The starting design is a 63-residue, three-helix minibinder directed at a Sporulation initiation factor Spo0A C-terminal domain-containing protein from Eubacteriales. All structures and binding effects described here are computed rather than measured, and may be mistaken.

Target: MEKSERIIRTIIGAEKANTHALALSVEVMADLLFRQKIPMDDIYVGSDVYPVVAKRSGKSLTAATRQIERTANLCLDALHSPLAKQYIGRTISARPTPRMLIIYLAFYVHFDKPFFEVIQEHPSLLF

Starting design: MKNIDKEMEELLKFLENGGISKKRIKFLEKFVKQMLEIFKEDNGDKKFIEFLERVQKALKELQ

This is the structural model for those sequences.
């Protein structure tokens, strides 16, 4: 949890951002991917991630969803070339969805390596 | 053969033998197409690009 919040704060570059909801989303996603071994394409953030975050944070699903996606968009706004290479493993040409950002961050938190490096080393993680 | 090469060949065999559900095939084909575009744009590892191309072919043949 502290690692996820630290990484998100580092990307956004501000202490003022509320990182908790997005950080929980990243931890829930990492558990689904790496402990439960659910394939990436079988994870639906609207049913498998956001409701869990809402329950754990004592918020409605609507409020949790808004907060998660707002903070994800702050990350996406800040992920220019050097940070994108560091945390995702490539320069972003097409803007990722909040779901893909949560997946990228879950990979980084779990492996201490960016998504695009990890999948070349462990291609089975894609399926 | 390197461990990564073994993993790639075992995964391709798994896919070719119908190891994934039909529901997943259509989503995975789209995802692999996106990954190919990304790795080709980045002039990425040729072996990994060839692997993804073989995965894409396998997924198309399963449809």
């Amino acid at each position: 949890m502290e690692k996820s919040e630290r990484i998100i704060r580092t990307i956004i570059g501000a202490e003022k951002a509320n990182t908790h909801a997005l950080a929980l989303s990243v931890e829930v996603m990492a558990d689904l991917l790496f402990r439960q071994k659910i394939p990436m394409d079988d994870i639906y953030v609207g049913s498998d991630v956001y409701p869990v975050v809402a329950k754990r944070s004592g918020k409605s699903l609507t409020a949790a969803t808004r907060q998660i996606e707002r903070t994800a968009n702050l990350c996406l706004d800040a992920l220019h070339s050097p940070l994108a290479k560091q945390y995702i493993g490539r320069t972003i040409s097409a803007r990722p969805t909040p779901r893909m950002l949560i997946i990228y961050l879950a990979f980084y938190v779990h492996f201490d390596k960016p998504f695009f490096e990890v999948i070349q080393e462990h291609p089975s993680l894609l399926f | 053969m390197k461990n990564i090469d073994k993993e790639m060949e075992e995964l391709l065999k798994f896919l070719e033998n119908g190891g994934i559900s039909k529901k997943r095939i259509k989503f995975l084909e789209k995802f692999v197409k996106q990954m190919l575009e990304i790795f080709k744009e980045d002039n990425g590892d040729k072996k990994f690009i060839e692997f993804l191309e073989r995965v894409q072919k396998a997924l198309k043949e399963l449809q």

Helix 2 supplies most of the contacts, reaching from target P39–D41 across the hydrophobic F116, I119, L126 and F127 to target R90. Helix 1 lies against target E121, P123 and S124, while helix 3 adds nonpolar contacts with target I119, Q120, P123 and F127. Below, residues belong to the binder unless labelled as the target's. Each variant is compared with the parent sequence, the best design up to that point.

## Variant 1: I4V/K40R

I4 in helix 1 rests on target E121 and P123; K40 in helix 2 has no stable contact. The variant scores level with the parent sequence, which is retained. V4 keeps both contacts and R40 makes none, although F27 loses target D41 and F51 loses target F127. Both conservative changes appear tolerated.

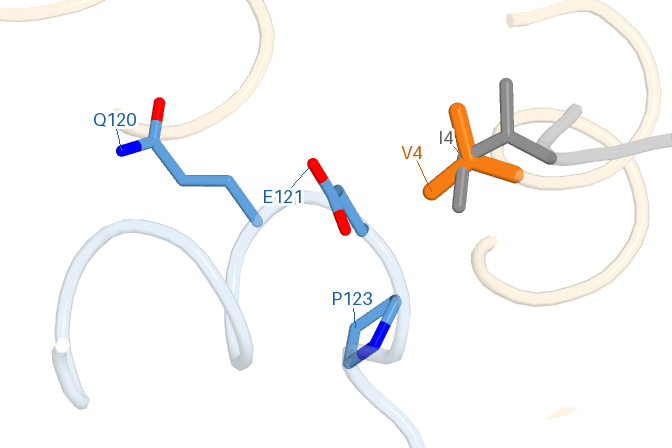
I4V near target Q120, E121 and P123, with the old side chain gray, the new one orange and target residues blue. Here and below, any dashes link polar atoms that lie close in one sampled model; a bond that most other predictions lack is treated as absent in the text.

## Variant 2: F39W/F48L

F39 in helix 2 and F48 in helix 3 both contact target I119 and Q120, and F39 also reaches target F116. Predicted binding is far worse, and both changes are discarded. No reliable binding geometry emerges. Enlarging one side chain while shrinking its partner may spoil their joint fit over this patch.

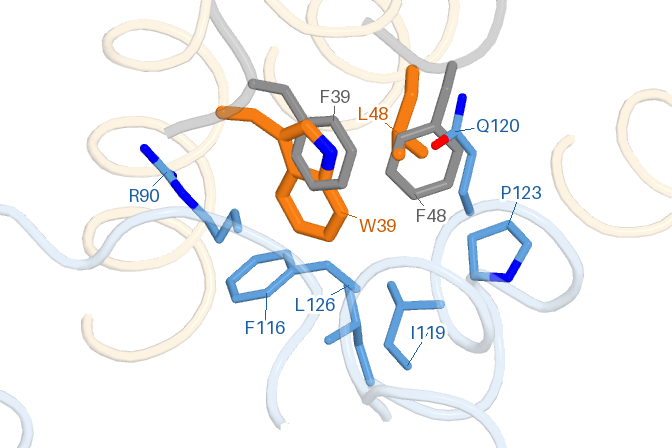
F39W/F48L with target F116, I119 and Q120.

## Variant 3: F27Y/D45N

F27 in helix 2 lies against target D41, and the loop residue D45 grazes target Q120. The pair is expected to enhance affinity and enters the parent sequence. Y27 keeps the same contact, while N45 hydrogen-bonds to target Q120. That bond and the removal of a negative charge may help, but the two changes are not tested separately.

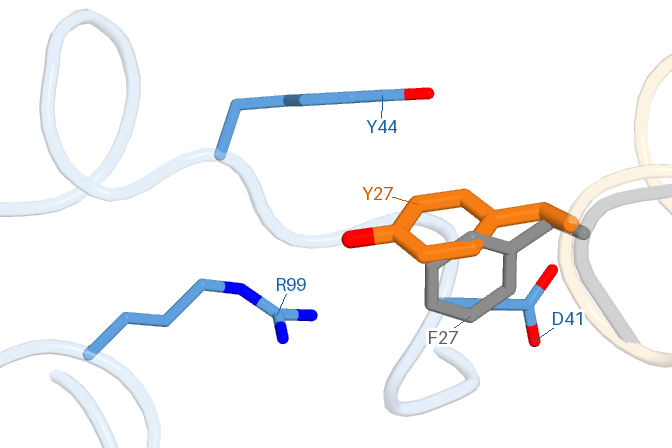
F27Y beside target D41, Y44 and R99.

## Variant 4: N3A/L28Y

N3 in helix 1 has no lasting contact, whereas L28 in helix 2 touches target D41 and F127. This variant is a poorer predicted binder and is dropped. A3 stays off the interface. Y28 keeps both contacts and adds hydrogen bonds to target D41 and the target F127 backbone, so the contacts do not explain the decline.

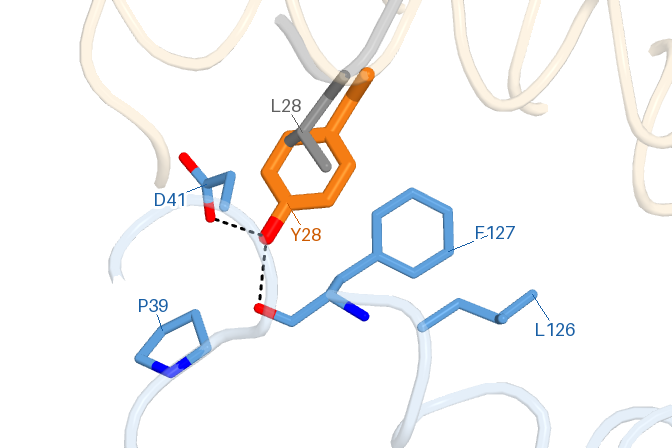
L28Y with target D41 and F127.

## Variant 5: E7R/F48R

E7 in helix 1 meets target H122, P123 and S124, hydrogen-bonding to both the side chain and backbone of that serine. F48 covers target I119 and Q120. The changes are predicted to weaken binding sharply and are not kept. The binder has no dependable placement, perhaps because arginine replaces neither the glutamate's hydrogen-bond acceptors nor the phenylalanine's nonpolar ring.

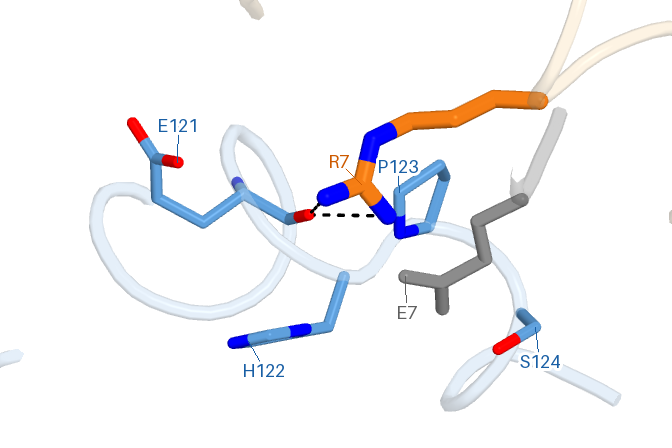
E7R near target H122, P123 and S124.

## Variant 6: F31W/F39V

In helix 2, F31 contacts target M40 and L126, and F39 spans target F116, I119 and Q120. The variant scores far below the parent sequence and is set aside. W31 keeps target M40 but trades target L126 for M100 and F115, which M35 now also touches. V39 reaches only target F116. The new contacts apparently fail to compensate for reduced coverage of target I119 and L126.

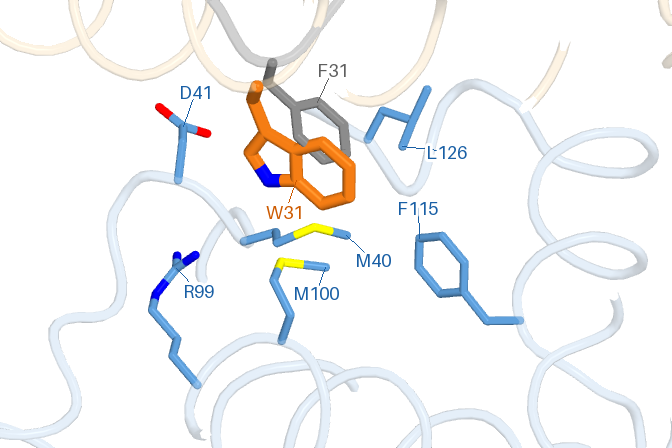
F31W among target M40, M100, F115 and L126.

## Variant 7: E10A/M35L

E10 in helix 1 makes no persistent contact, and M35 in helix 2 rests on target F116. Predicted binding strengthens, and both changes are carried forward. L35 contacts target I119 and L126 instead, while A10 remains clear of the target. Branched leucine may fit this hydrophobic surface better, though alanine could also contribute by stabilizing its helix.

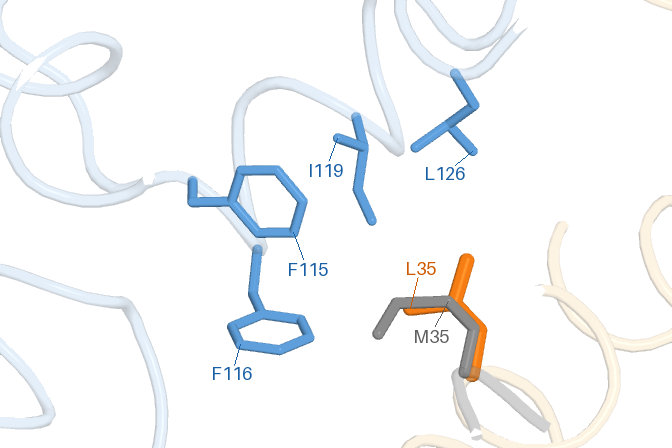
M35L with target F116, I119 and L126.

## Variant 8: L11V/L28Y

L11 in helix 1 touches target P123, S124 and F127; L28 touches target D41 and F127. Expected affinity is essentially unchanged, so the parent sequence stands. V11 gives up target P123. Y28 adds a hydrogen bond to target D41, but R24 loses its contact with target P39 and its bond to the target F127 backbone. The gains and losses may cancel.

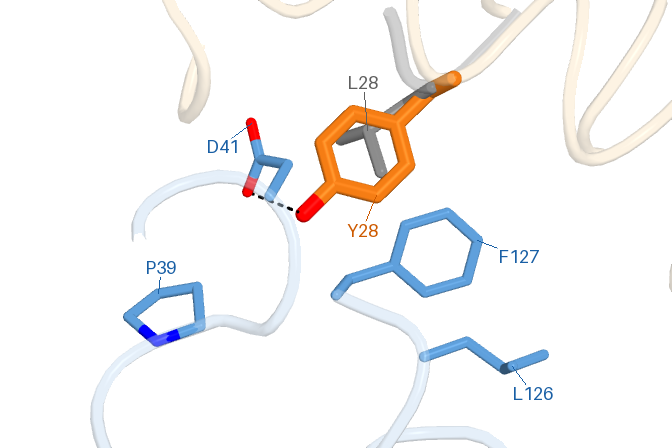
L28Y near target P39, D41 and F127.

## Variant 9: L28Y/F31L

L28 lies on target D41 and F127, one helical turn from F31 on target M40 and L126. The variant is predicted to bind worse and is not adopted. Y28 hydrogen-bonds to the target F127 backbone as R24 loses that bond, and no longer touches target D41. L31 loses target M40, and L11 loses target P123 and S124. Thinner packing plausibly accounts for the decline.

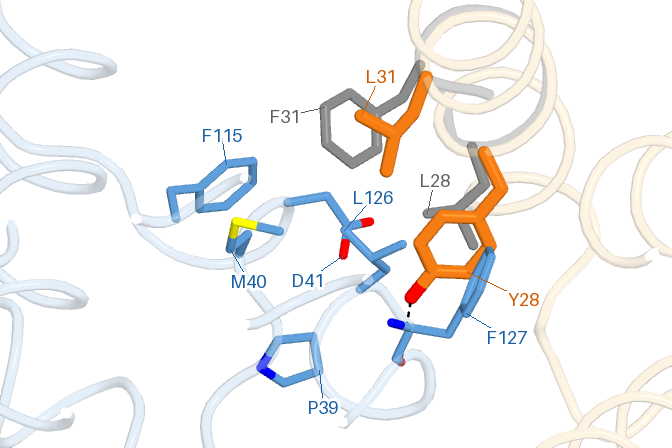
L28Y/F31L with target M40, D41, L126 and F127.

## Variant 10: L11R/D42H

L11 contacts target P123, S124 and F127, while D42 in helix 2 forms a salt bridge with target R90. The pair is expected to reduce affinity greatly and is rejected. R11 loses target P123 but bonds to the target F127 backbone; H42 merely rests against target R90. I20 and F48 gain contacts, whereas V32 loses target F127 and N45 its hydrogen bond. The missing salt bridge and a charge beside a hydrophobic patch may both be costly.

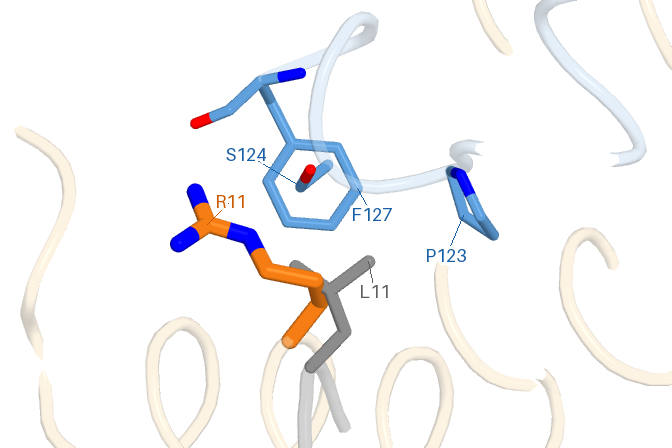
L11R beside target P123, S124 and F127.

## Variant 11: L28P/L35V

L28 meets target D41 and F127, and L35 meets target I119 and L126. This is a much poorer predicted binder, leaving the parent sequence in place. P28 retains only target F127, and V35 shifts to target F116. F31 gains target M100 and F115, while L11 loses target S124. Proline probably distorts helix 2, and valine may be too short to replace leucine.

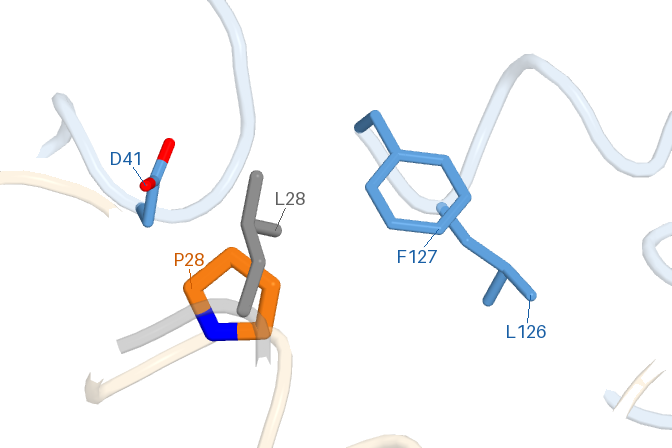
L28P with target D41, L126 and F127.

## Variant 12: R24Y/Y27L

R24 in helix 2 contacts target P39, forms a salt bridge with target D41 and bonds to the target F127 backbone. Y27 only brushes target D41. Predicted binding weakens substantially, and neither change is retained. Y24 exchanges all of arginine's interactions for packing and a hydrogen bond with target D42, and V32 loses target F127. L27 remains marginal, making the lost arginine the likelier cause.

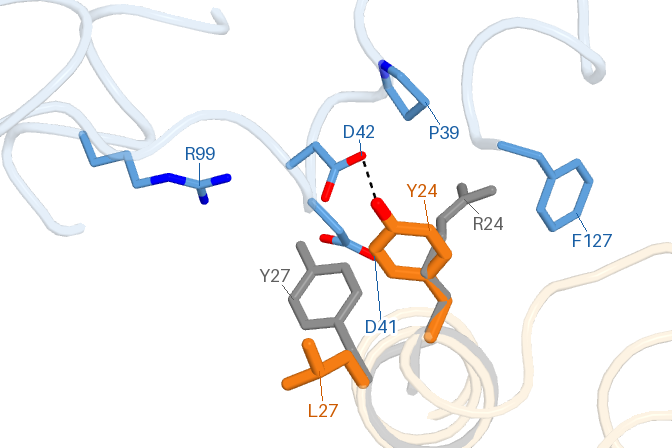
R24Y/Y27L near target P39, D41, D42 and F127.

## Variant 13: L11V/N17Y

In helix 1, L11 touches target P123, S124 and F127, and N17 has no stable contact. The variant scores above the parent sequence and replaces it. V11 keeps target S124 and F127, while Y17 stays off the interface. These contacts offer no clear explanation, and L11V has not been tested alone.

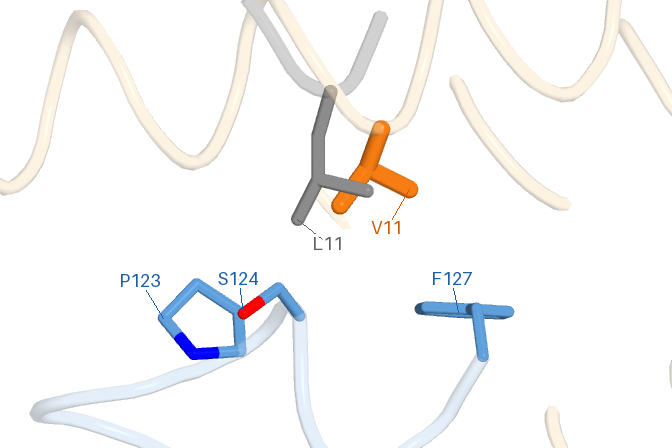
L11V with target P123, S124 and F127.

## Variant 14: L28E/F51R

L28 and the helix 3 residue F51 both lie against target F127, with F51 also touching target P123. The variant is predicted to bind far worse and is discarded. Its position on the target is uncertain. Burying charged groups against these nonpolar rings is probably unfavorable.

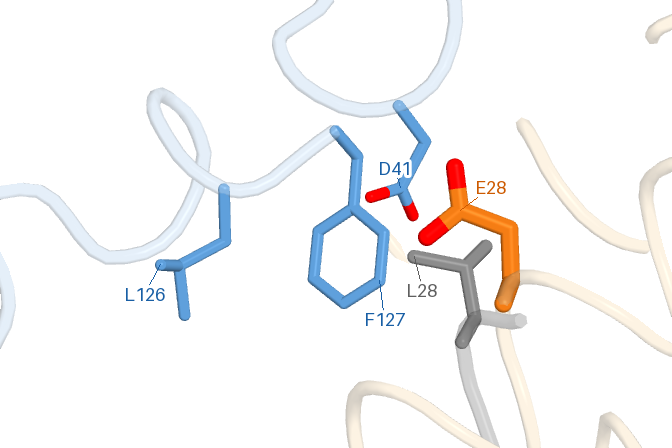
L28E near target D41, L126 and F127.

## Variant 15: F14L/E41H

F14 in helix 1 skims target F127, and E41 in helix 2 has no steady contact in the parent sequence. Predicted binding stays about the same, and the changes are not carried forward. L14 is equally peripheral and H41 makes no lasting contact, suggesting that neither position contributes much here.

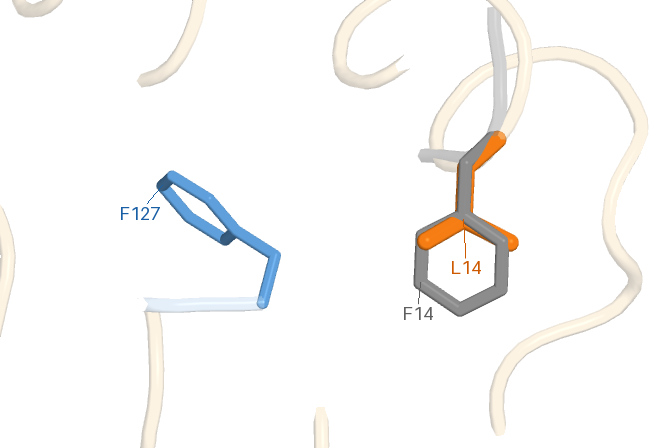
F14L beside target F127.

## Variant 16: V32L/F48N

V32 in helix 2 contacts target F127, and F48 contacts target I119 and Q120. A large reduction in affinity is expected, so the parent sequence is kept. No convincing complex is predicted. Leucine may crowd its site, but this is also the third replacement of F48 to accompany an uncertain placement, suggesting that its ring matters.

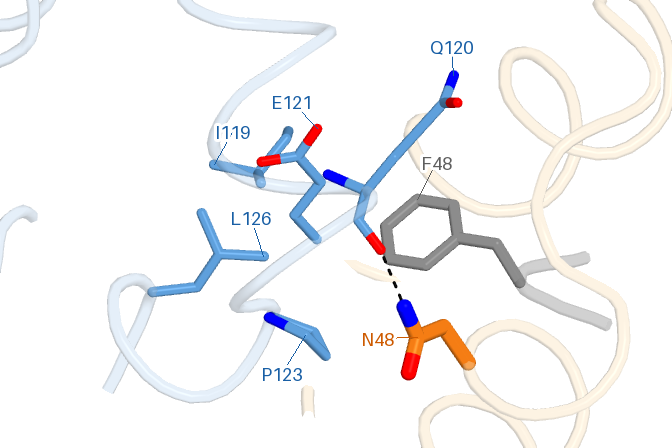
F48N with target I119, Q120 and P123.

## Variant 17: E7N/R24H

E7 hydrogen-bonds to target S124, while R24 engages target P39, D41 and F127. The variant scores well below the parent sequence, by a wide margin, and is dropped. N7 touches target P123 and bonds to the target E121 backbone instead. H24 hydrogen-bonds to target D41 and D42 but forms no salt bridge. V11 gains target P123, yet I4 and M8 lose their contacts, suggesting that helix 1 shifts without its glutamate anchor.

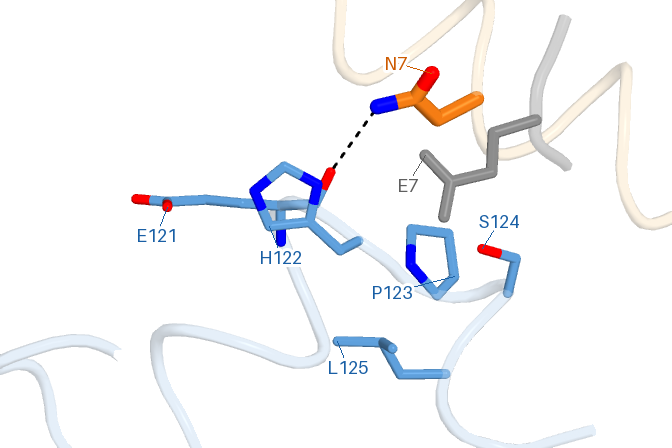
E7N near target E121, P123 and S124.

## Variant 18: E7W/D42Y

E7 contacts target H122, P123 and S124, and D42 pairs with target R90. The changes are predicted to weaken binding severely and are not adopted. The model cannot place the binder reliably. Bulky, neutral rings probably cannot reproduce the hydrogen bonds and salt bridge of the two carboxylates.

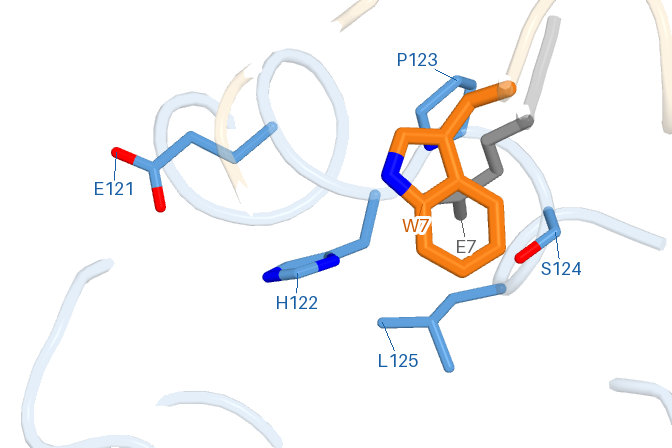
E7W with target H122, P123 and S124.

## The final design and the target's preferences

The best design is variant 13, which carries E10A/L11V/N17Y/F27Y/M35L/D45N. It is predicted to bind far better than the starting design, with a confidently modelled interface.

Final design: MKNIDKEMEAVLKFLEYGGISKKRIKYLEKFVKQLLEIFKEDNGNKKFIEFLERVQKALKELQ

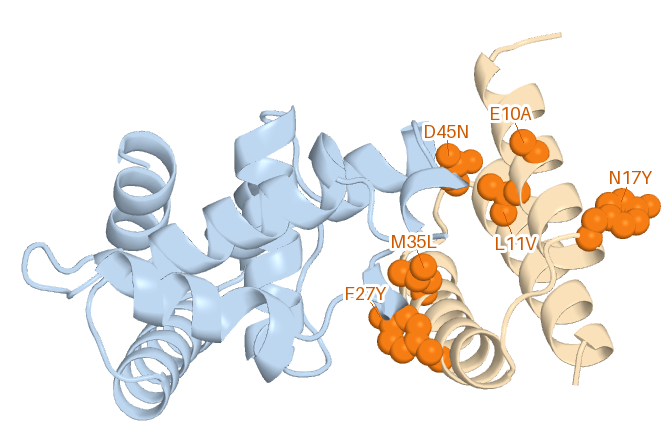
The final complex, with the target pale blue, the binder pale orange and side chains that differ from the start shown as orange spheres.

Because every variant has two changes, preferences at individual positions remain inferences. The predictions favor a continuous hydrophobic face: phenylalanines at 39 and 48 over target I119 and Q120, phenylalanine at 31 against target M40 and L126, and leucine at 35 on target I119. Target F127 is best surrounded by nonpolar side chains, here V11, L28, V32, F51 and V55.

Around this face, the predictions favor glutamate at 7 for target S124, arginine at 24 for target D41 and the F127 backbone, and aspartate at 42 for target R90. Tyrosine at 27 and asparagine at 45, which bonds to target Q120, are favored as a pair. Positions 4, 14, 40 and 41 appear more permissive. The predictions argue against replacing the charged anchors, resizing the central phenylalanines, putting charges on the hydrophobic face or placing proline within helix 2. Extra hydrogen bonds, such as those from Y28, do not by themselves ensure stronger predicted binding.